Side-chain changes in a minibinder against an L,D-transpeptidase domain

The target is an L,D-transpeptidase catalytic domain-containing protein from Alphaproteobacteria, and the sequence used may be a single domain of it.

Target sequence: MSADFIAHADGRFLLAGRETRCSVGRSGVVAAEEKREGDGFSPAGTWPMRRVFYRPDRLEAPKTLLPLIALTPEDGWCDAPDDPLYNRWVKLPYAASHEKLWMEDHVYDVIVELGYNDDPPVPPLGSAIFLHLARPDWGPTAGCIAVTLEDMLEILRLSARGSEIQIQL

The binder was a helical miniprotein of 66 residues.

Starting binder: QKSEREKEIERLERILKALIKASRETIRKIHGTSDPEEAKRLLKMAEEINAMINIVEARLEELREQ

Predicted structure:
Amino acid sequence: MSADFIAHADGRFLLAGRETRCSVGRSGVVAAEEKREGDGFSPAGTWPMRRVFYRPDRLEAPKTLLPLIALTPEDGWCDAPDDPLYNRWVKLPYAASHEKLWMEDHVYDVIVELGYNDDPPVPPLGSAIFLHLARPDWGPTAGCIAVTLEDMLEILRLSARGSEIQIQL
Amino acid sequence: QKSEREKEIERLERILKALIKASRETIRKIHGTSDPEEAKRLLKMAEEINAMINIVEARLEELREQ
């Protein structure tokens, strides 16, 4: 098997041999070289799982061998293609366009940073592609992969440095 | 010509790459086994590899900030 975590464009997710559900980008999945900032696609490919961010006010620290970071209200993610910190974690307040990672919504209660377009980032190929939590209505994402909290915690228990997620067309 | 600091950075980057590869291989073996005792041993090995990665990354951060 080439990968233990696989997100399919049709909303199937393979979790170490067990099939479960995910949401993908609202536009579907696209070849990584065709993806652009804001296009609503999830990028096909195999991406490293970098760091885990979580809401320490909402859940206990997930068990994982990935680097684990407690979110604060000052954590953001720059998505401005012209900015020198494009597709990087930033501290708020931040002048360029960015996502706020500390939200009232619960989808970012746990975030896994995926290594899409990060070594180095090349604008405007896309930013802020995460694995995060699904909305209750399973609505599509802007390009991230979303799973349930139960599945997220199992993924993290099975992950360490070098673990990857595959996104398939 | 590379300084001693630059040579050490390159050496540690090679070591880090090897450790990440070993981590991936160990996790793949954990996912592929149905034997709980083998899985326990492999998880302990993965924890040890992770500890070594953290040491190497801390040293790299130190050297890059000099």

The site centred on target residues Arg157 to Glu164, which run from the end of a helix through a loop into a strand, flanked by the N-terminal region and Leu65. On the binder's first helix, Ser23 hydrogen-bonded to the backbone of target Arg161, Arg24 lay against Gly162, Ile27 against Ala160, and His31 met Asp4 and Leu158. On its second helix, Glu47 touched target Leu65, Ile53 rested on Arg161, and Glu57 formed a salt bridge with that arginine.

Nothing here was measured: the structures were predicted, and every statement about binding was inferred from them. Each variant was made from, and compared with, the best design so far, called the reference. All substitutions were in the binder.

1. Ile27Met was predicted to improve binding greatly. Isoleucine at this first-helix position had reached only target Ala160, whereas methionine lay along Leu158, Ser159 and Ala160. Its longer, unbranched side chain probably followed the loop's surface more closely. Binder Asn50 also gained packing against target Arg161 and a hydrogen bond to its backbone. This variant became the reference.

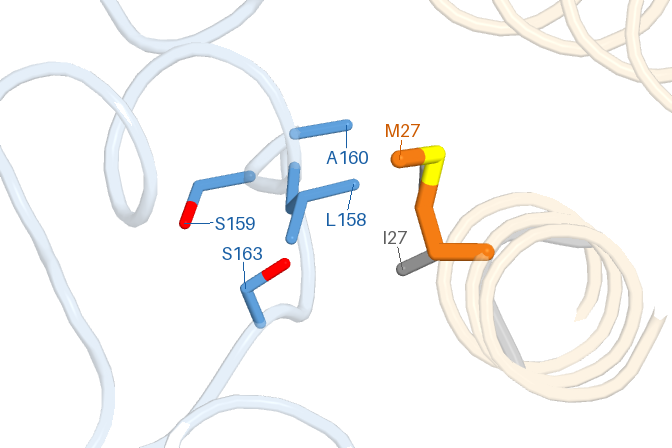
Ile27Met beside target Leu158, Ser159, Ala160 and Ser163, with the old side chain in gray, the new one in orange and target residues in blue. These views use one predicted model apiece and draw its polar contacts as dashes; the description keeps to bonds found in a majority of the models.

2. Ile20Phe and His31Arg, made together in the first helix, came out behind in the prediction. Phenylalanine rested on target Arg161 and Gly162, which isoleucine had only grazed. Arginine formed a salt bridge with target Asp4 and reached Ala16, but lacked histidine's hydrogen bond to the Leu158 backbone. This variant alone could not show which substitution was responsible, and the pair was not kept.

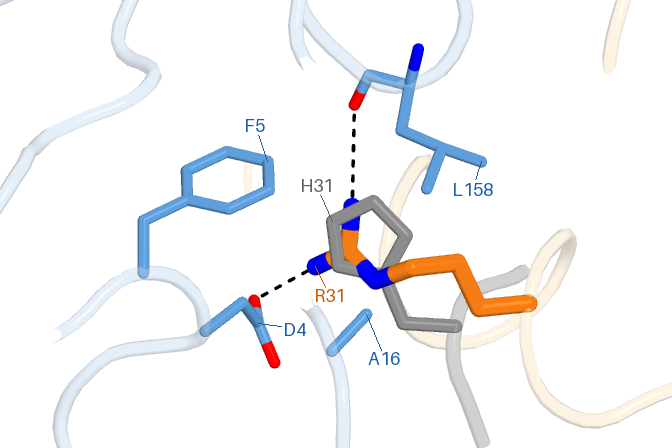
His31Arg with target Asp4, Phe5, Ala16 and Leu158.

3. With His31Trp, predicted binding was sharply reduced. Tryptophan still touched target Asp4 and Leu158 and bonded to the Leu158 backbone, but histidine's hydrogen bond to Asp4 was gone. Binder Asn50 let go of target Arg161, while binder Arg24 and Arg28 gained salt bridges to Glu164 and Asp4, respectively. The large, rigid ring may have fitted poorly and shifted the binder. The reference stood.

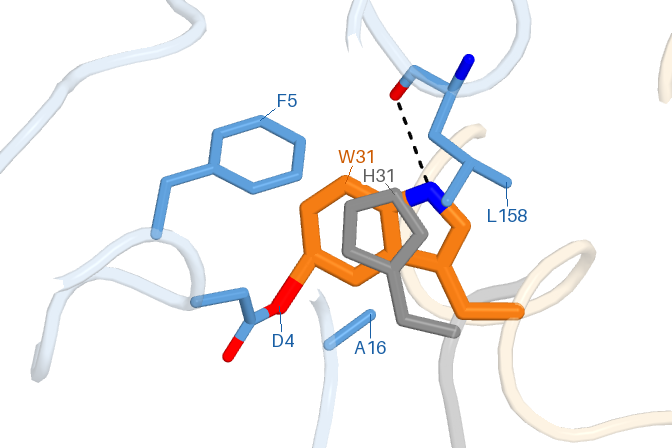
His31Trp with target Asp4, Phe5, Ala16 and Leu158.

4. His31Arg on its own ranked higher. Arginine gave up histidine's contact with target Asp4, hydrogen-bonded to the backbones of both Ala3 and Leu158, and lay against Ala3, Phe5, Ala16 and Leu158. A long chain with a hydrogen-donating tip seemed to suit this mix of nonpolar side chains and backbone carbonyls, even though binder Asn50 lost its hold on target Arg161. The result pointed to Phe20, alone or in combination, as the liability in variant 2. Arg31 joined Met27 in the reference.

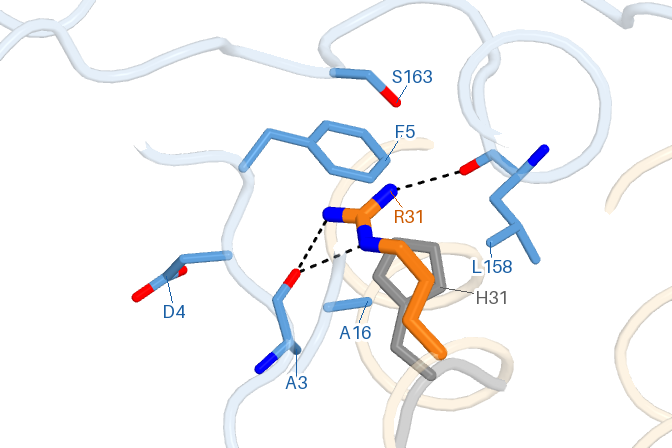
His31Arg among target Ala3, Asp4, Phe5, Ala16, Leu158 and Ser163.

5. Glu57Phe, in the second helix, was predicted to impair binding severely. The salt bridge with target Arg161 disappeared, and the binder was modelled in a different pose, with phenylalanine against target Leu85 and Arg88. The charge pair may have helped to fix the original placement. The substitution was dropped.

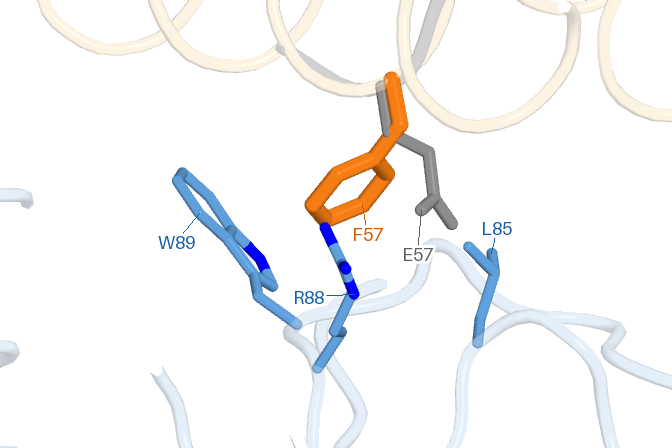
Glu57Phe with target Leu85, Arg88 and Trp89, the old binder laid onto the new pose.

6. Arg31Leu ranked lower than the reference. Leucine touched target Asp4 and Leu158 but no longer reached Ala3, Phe5 or Ala16, and its side chain could not make arginine's hydrogen bonds to the target backbone. The smaller footprint was a plausible cause, and Arg31 stayed.

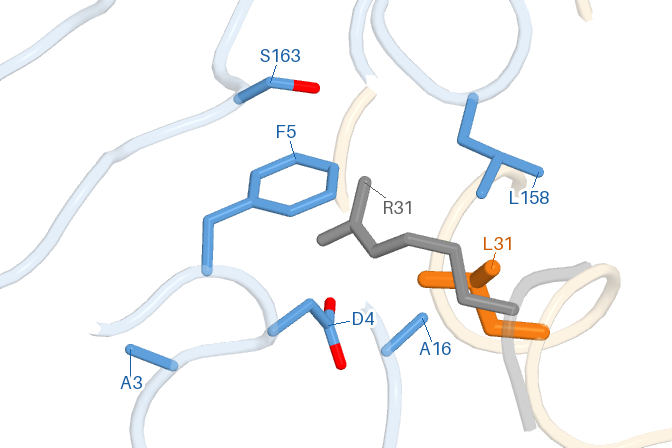
Arg31Leu among target Ala3, Asp4, Phe5, Ala16, Leu158 and Ser163.

7. Ile53Val with Glu57Lys came out far behind in the prediction. The binder could not be placed reliably, so there were no new contacts to read. Both original residues had engaged target Arg161 from the second helix. Valine would offer it less surface and lysine would confront it with a like charge, but these effects could not be separated. Neither substitution was carried forward.

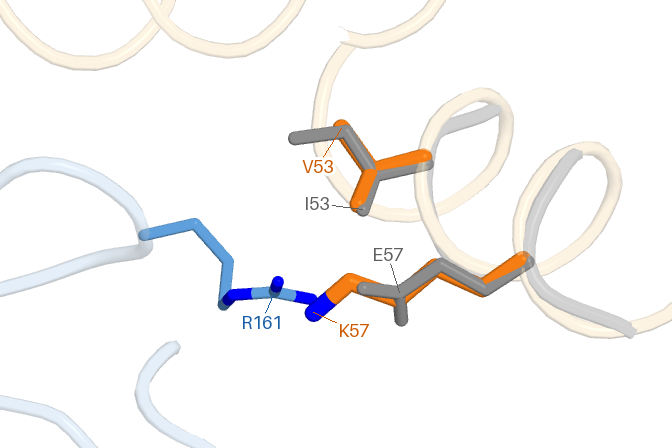
Ile53Val and Glu57Lys near target Arg161, the variant laid onto the earlier design's pose.

8. Predicted binding fell steeply with Glu57Ile. Isoleucine only brushed target Arg161, where glutamate had paired with its charge. Binder Asn50 and Asn54 picked up hydrogen bonds to that arginine, yet these neutral partners apparently could not replace the salt bridge. Glu57 was retained.

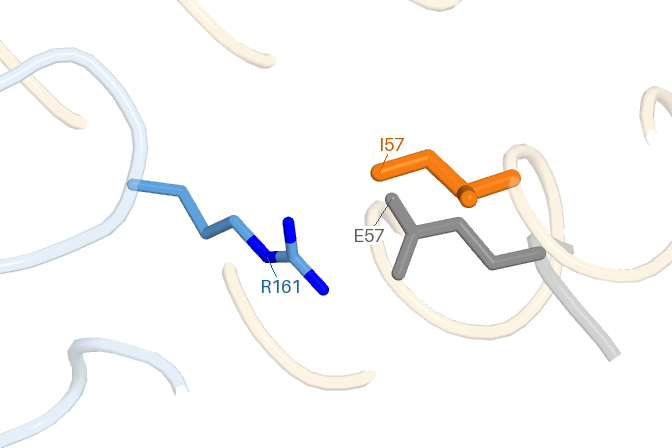
Glu57Ile beside target Arg161.

9. Ile20Lys was predicted to impair binding. Isoleucine had made only glancing contact with target Arg161 and Gly162; lysine found no consistent partner, and the binder adopted another pose. A positive charge near Arg161 may have been unfavorable, though the contacts did not establish this. The reference kept Ile20.

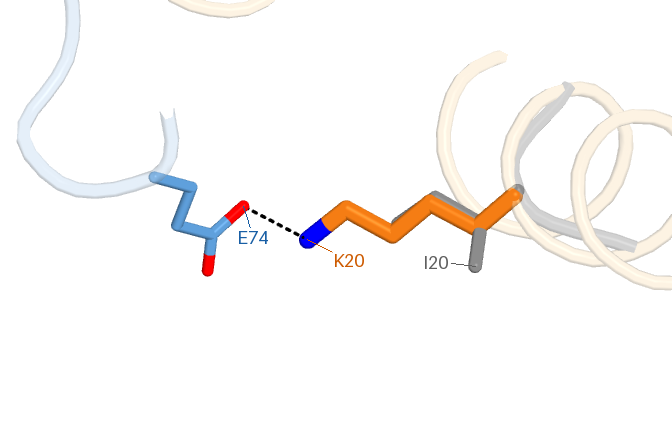
Ile20Lys with target Glu74, the old binder laid onto the new pose.

10. Ala46Glu ranked far lower. Alanine, in the second helix, had sat just within reach of target Leu65, and with glutamate the prediction settled on no dependable arrangement. A larger, charged side chain might have been hard to accommodate beside that leucine. Ala46 remained.

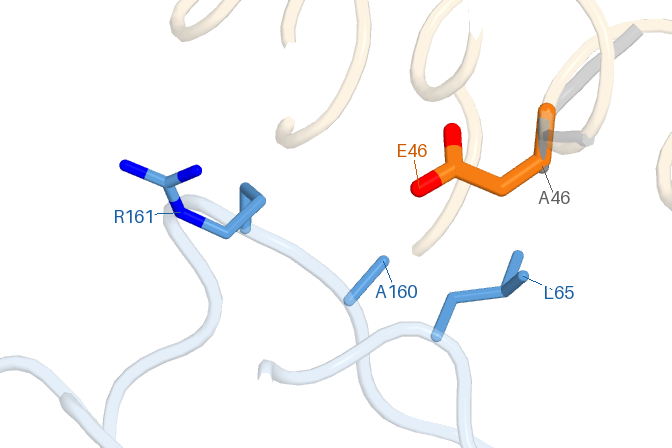
Ala46Glu near target Leu65, Ala160 and Arg161, the variant laid onto the earlier design's pose.

11. For Glu57Arg, predicted binding was greatly reduced. The complex could not be modelled with confidence. In the reference pose, the substitution would have turned the salt bridge with target Arg161 into a meeting of positive charges, consistent with this position needing an acid. It was set aside.

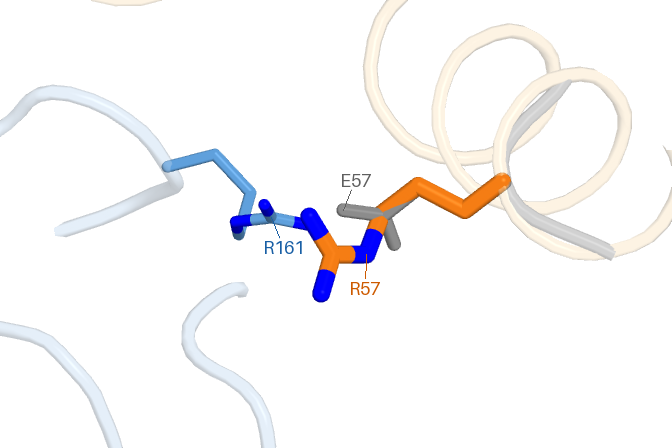
Glu57Arg near target Arg161, the variant laid onto the earlier design's pose.

12. Arg31Ile left predicted binding essentially unchanged. Isoleucine lay against target Asp4, Ala16 and Leu158 without arginine's hydrogen bonds, and binder Asn50 lost contact with target Leu65. Those hydrogen bonds therefore seemed dispensable. Unlike leucine, isoleucine still reached Ala16, which may have mattered, although the contacts did not fully explain the tie. Arg31 remained in the reference.

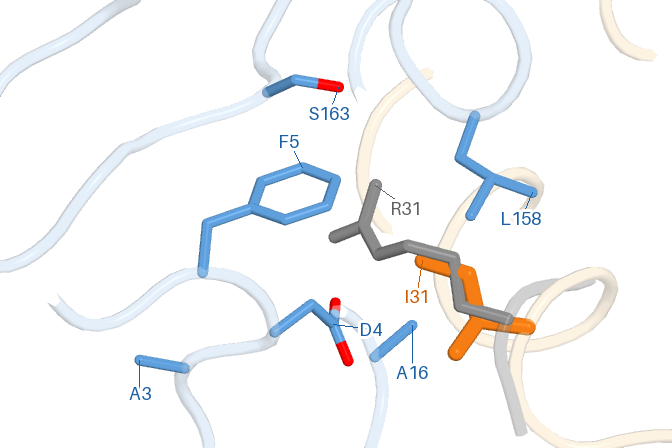
Arg31Ile among target Ala3, Asp4, Phe5, Ala16, Leu158 and Ser163.

13. Ser23His came out well behind in the prediction, by a wide margin. Serine had hydrogen-bonded from the first helix to the backbone of target Arg161, and the histidine variant had no trustworthy placement. Such a short side chain must sit close to reach the backbone, so a ring probably lacked room. Ser23 was kept.

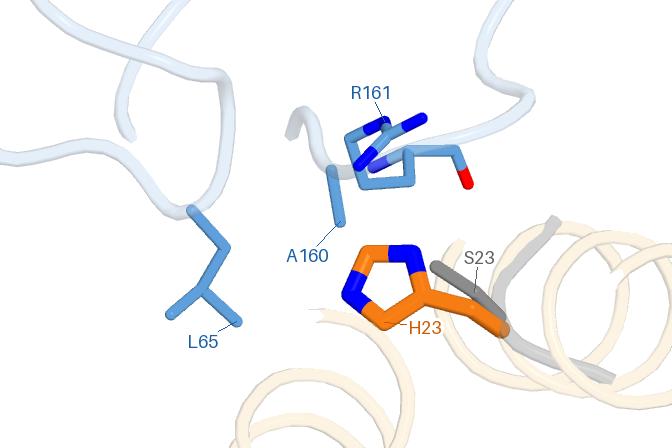
Ser23His near target Leu65, Ala160 and Arg161, the variant laid onto the earlier design's pose.

14. Arg31Phe was predicted to impair binding heavily. Phenylalanine touched only target Asp4 and Leu158, giving up arginine's hydrogen bonds and its reach to Ala3, Phe5 and Ala16. Leucine had the same partners with a milder penalty, so the contacts alone did not account for the size of the drop. Together with the tryptophan result, it suggested that bulky aromatic rings fitted badly here. The variant was discarded.

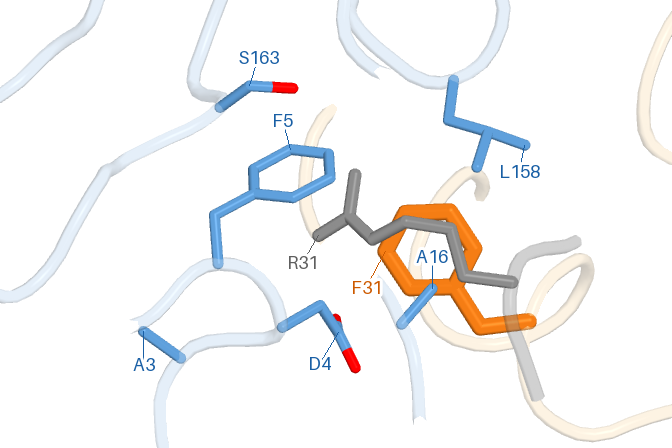
Arg31Phe among target Ala3, Asp4, Phe5, Ala16, Leu158 and Ser163.

15. Gly32Leu with Asn50Thr came out ahead in the prediction. Glycine, at the end of the first helix, had scarcely met target Met1, whereas leucine covered Met1, Ser2 and Ala3. In the second helix, asparagine had rested on target Leu65, while threonine only skimmed Leu65 and Ala160. Added packing on the target's N-terminus was a plausible source of the gain, but neither substitution was tested alone. Both entered the reference.

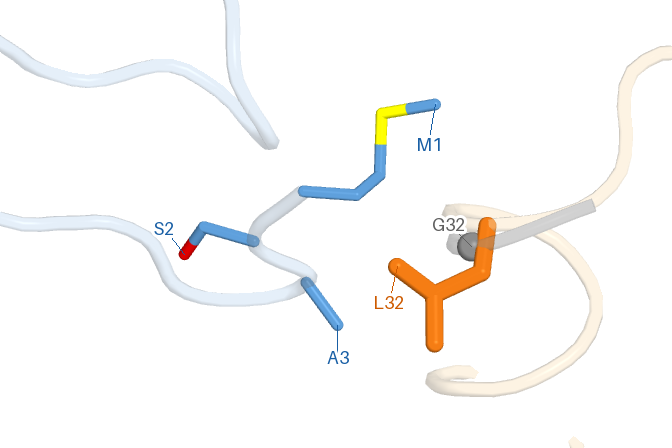
Gly32Leu with target Met1, Ser2 and Ala3.

16. Met27Ile, a return to the starting residue, ranked much lower. This time isoleucine touched the same target residues as methionine: Leu158, Ser159 and Ala160. The differences lay elsewhere, as binder Arg28 and Arg31 lost their contacts with target Ala3, Arg31 gained a salt bridge with Asp4, and Ser23 gained packing on Arg161. Methionine's advantage may thus have come from how it seated the helix, rather than simply from which residues it reached. Met27 stayed.

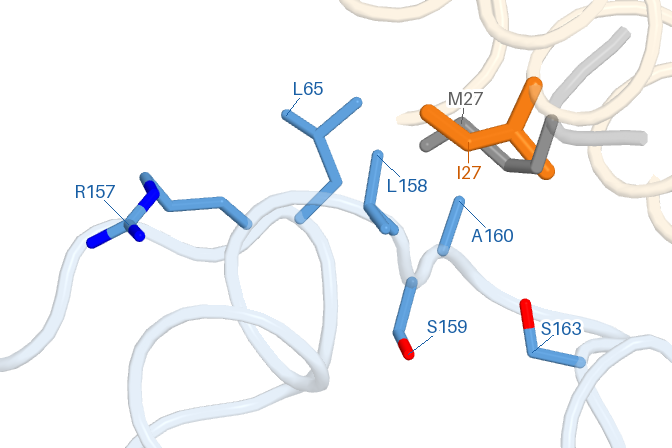
Met27Ile with target Leu65, Arg157, Leu158, Ser159, Ala160 and Ser163.

17. With Glu57Tyr, predicted binding was drastically reduced. As with phenylalanine, the salt bridge to target Arg161 was lost and the binder took a different pose, with the ring against target Leu85 and Arg88. Tyrosine also hydrogen-bonded to the Trp89 backbone, which apparently did not compensate. The reference was unaltered.

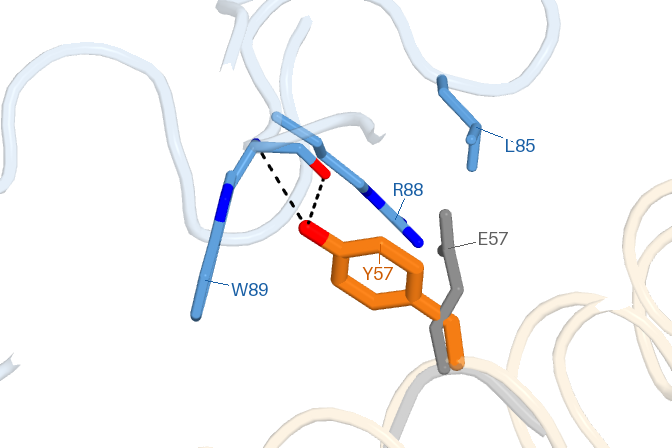
Glu57Tyr with target Leu85, Arg88 and Trp89, the old binder laid onto the new pose.

18. Arg31Glu ranked far below the reference. There, arginine had hydrogen-bonded to target Ser163 as well as the backbones of Ala3 and Leu158, while the glutamate variant yielded no reliable complex. A carboxylate would probably have been unwelcome among backbone carbonyls and near target Asp4. Arg31 was retained.

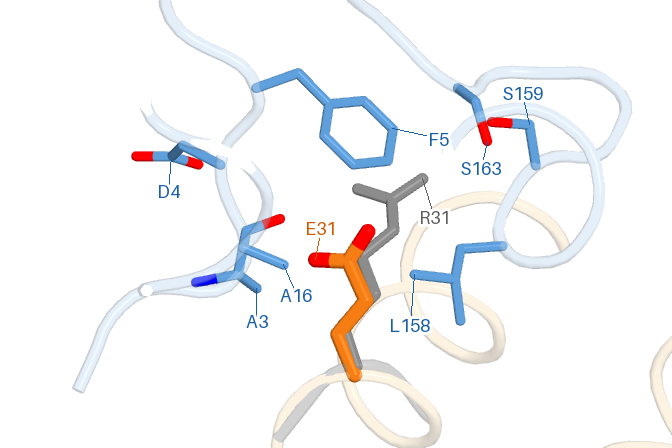
Arg31Glu near target Ala3, Asp4, Phe5, Ala16, Leu158, Ser159 and Ser163, the variant laid onto the earlier design's pose.

The best design overall was variant 15, carrying Ile27Met, His31Arg, Gly32Leu and Asn50Thr. It ranked far higher than the starting binder, and its interface was predicted with confidence.

Final binder: QKSEREKEIERLERILKALIKASRETMRKIRLTSDPEEAKRLLKMAEEITAMINIVEARLEELREQ

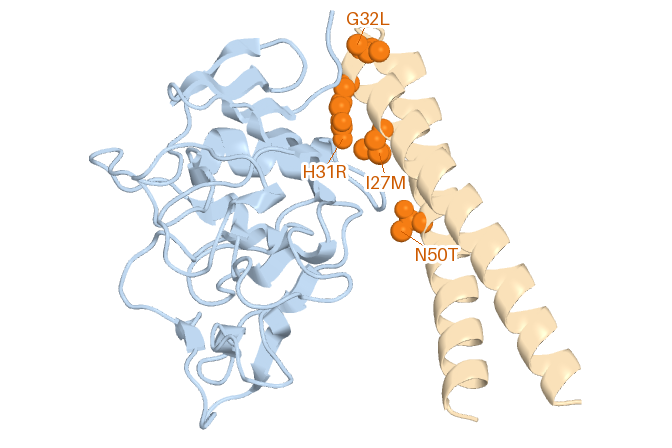
The final complex, with the target in pale blue, the binder in pale orange and side chains that differ from the start as orange spheres.

The predictions favored a binder that held target Arg161 from both helices. That meant glutamate at binder position 57 for the salt bridge, a small serine at 23 for the backbone hydrogen bond, and isoleucine at 53 for packing, although 53 was never varied alone. Along target Leu158 to Ala160, flexible methionine at 27 was strongly preferred to isoleucine. At 31, arginine suited the patch formed by target Ala3, Phe5, Ala16 and Leu158, and isoleucine did about as well. Leucine at 32, covering the target's N-terminus, was favored in combination with threonine at 50. Binder Arg24 against target Gly162 and Glu164, Arg28 against Ala3 and Asp4, and Glu47 against Leu65 completed the interface, though none was varied.

The predictions argued against aromatic, aliphatic or positive replacements for Glu57; bulky rings, glutamate or leucine at 31; histidine at 23; glutamate at 46; and lysine, or probably phenylalanine, at 20. New hydrogen bonds and salt bridges also appeared in designs that ranked lower, so the predictions favored close fit to this loop and a preserved charge pair with Arg161 over simply adding polar contacts.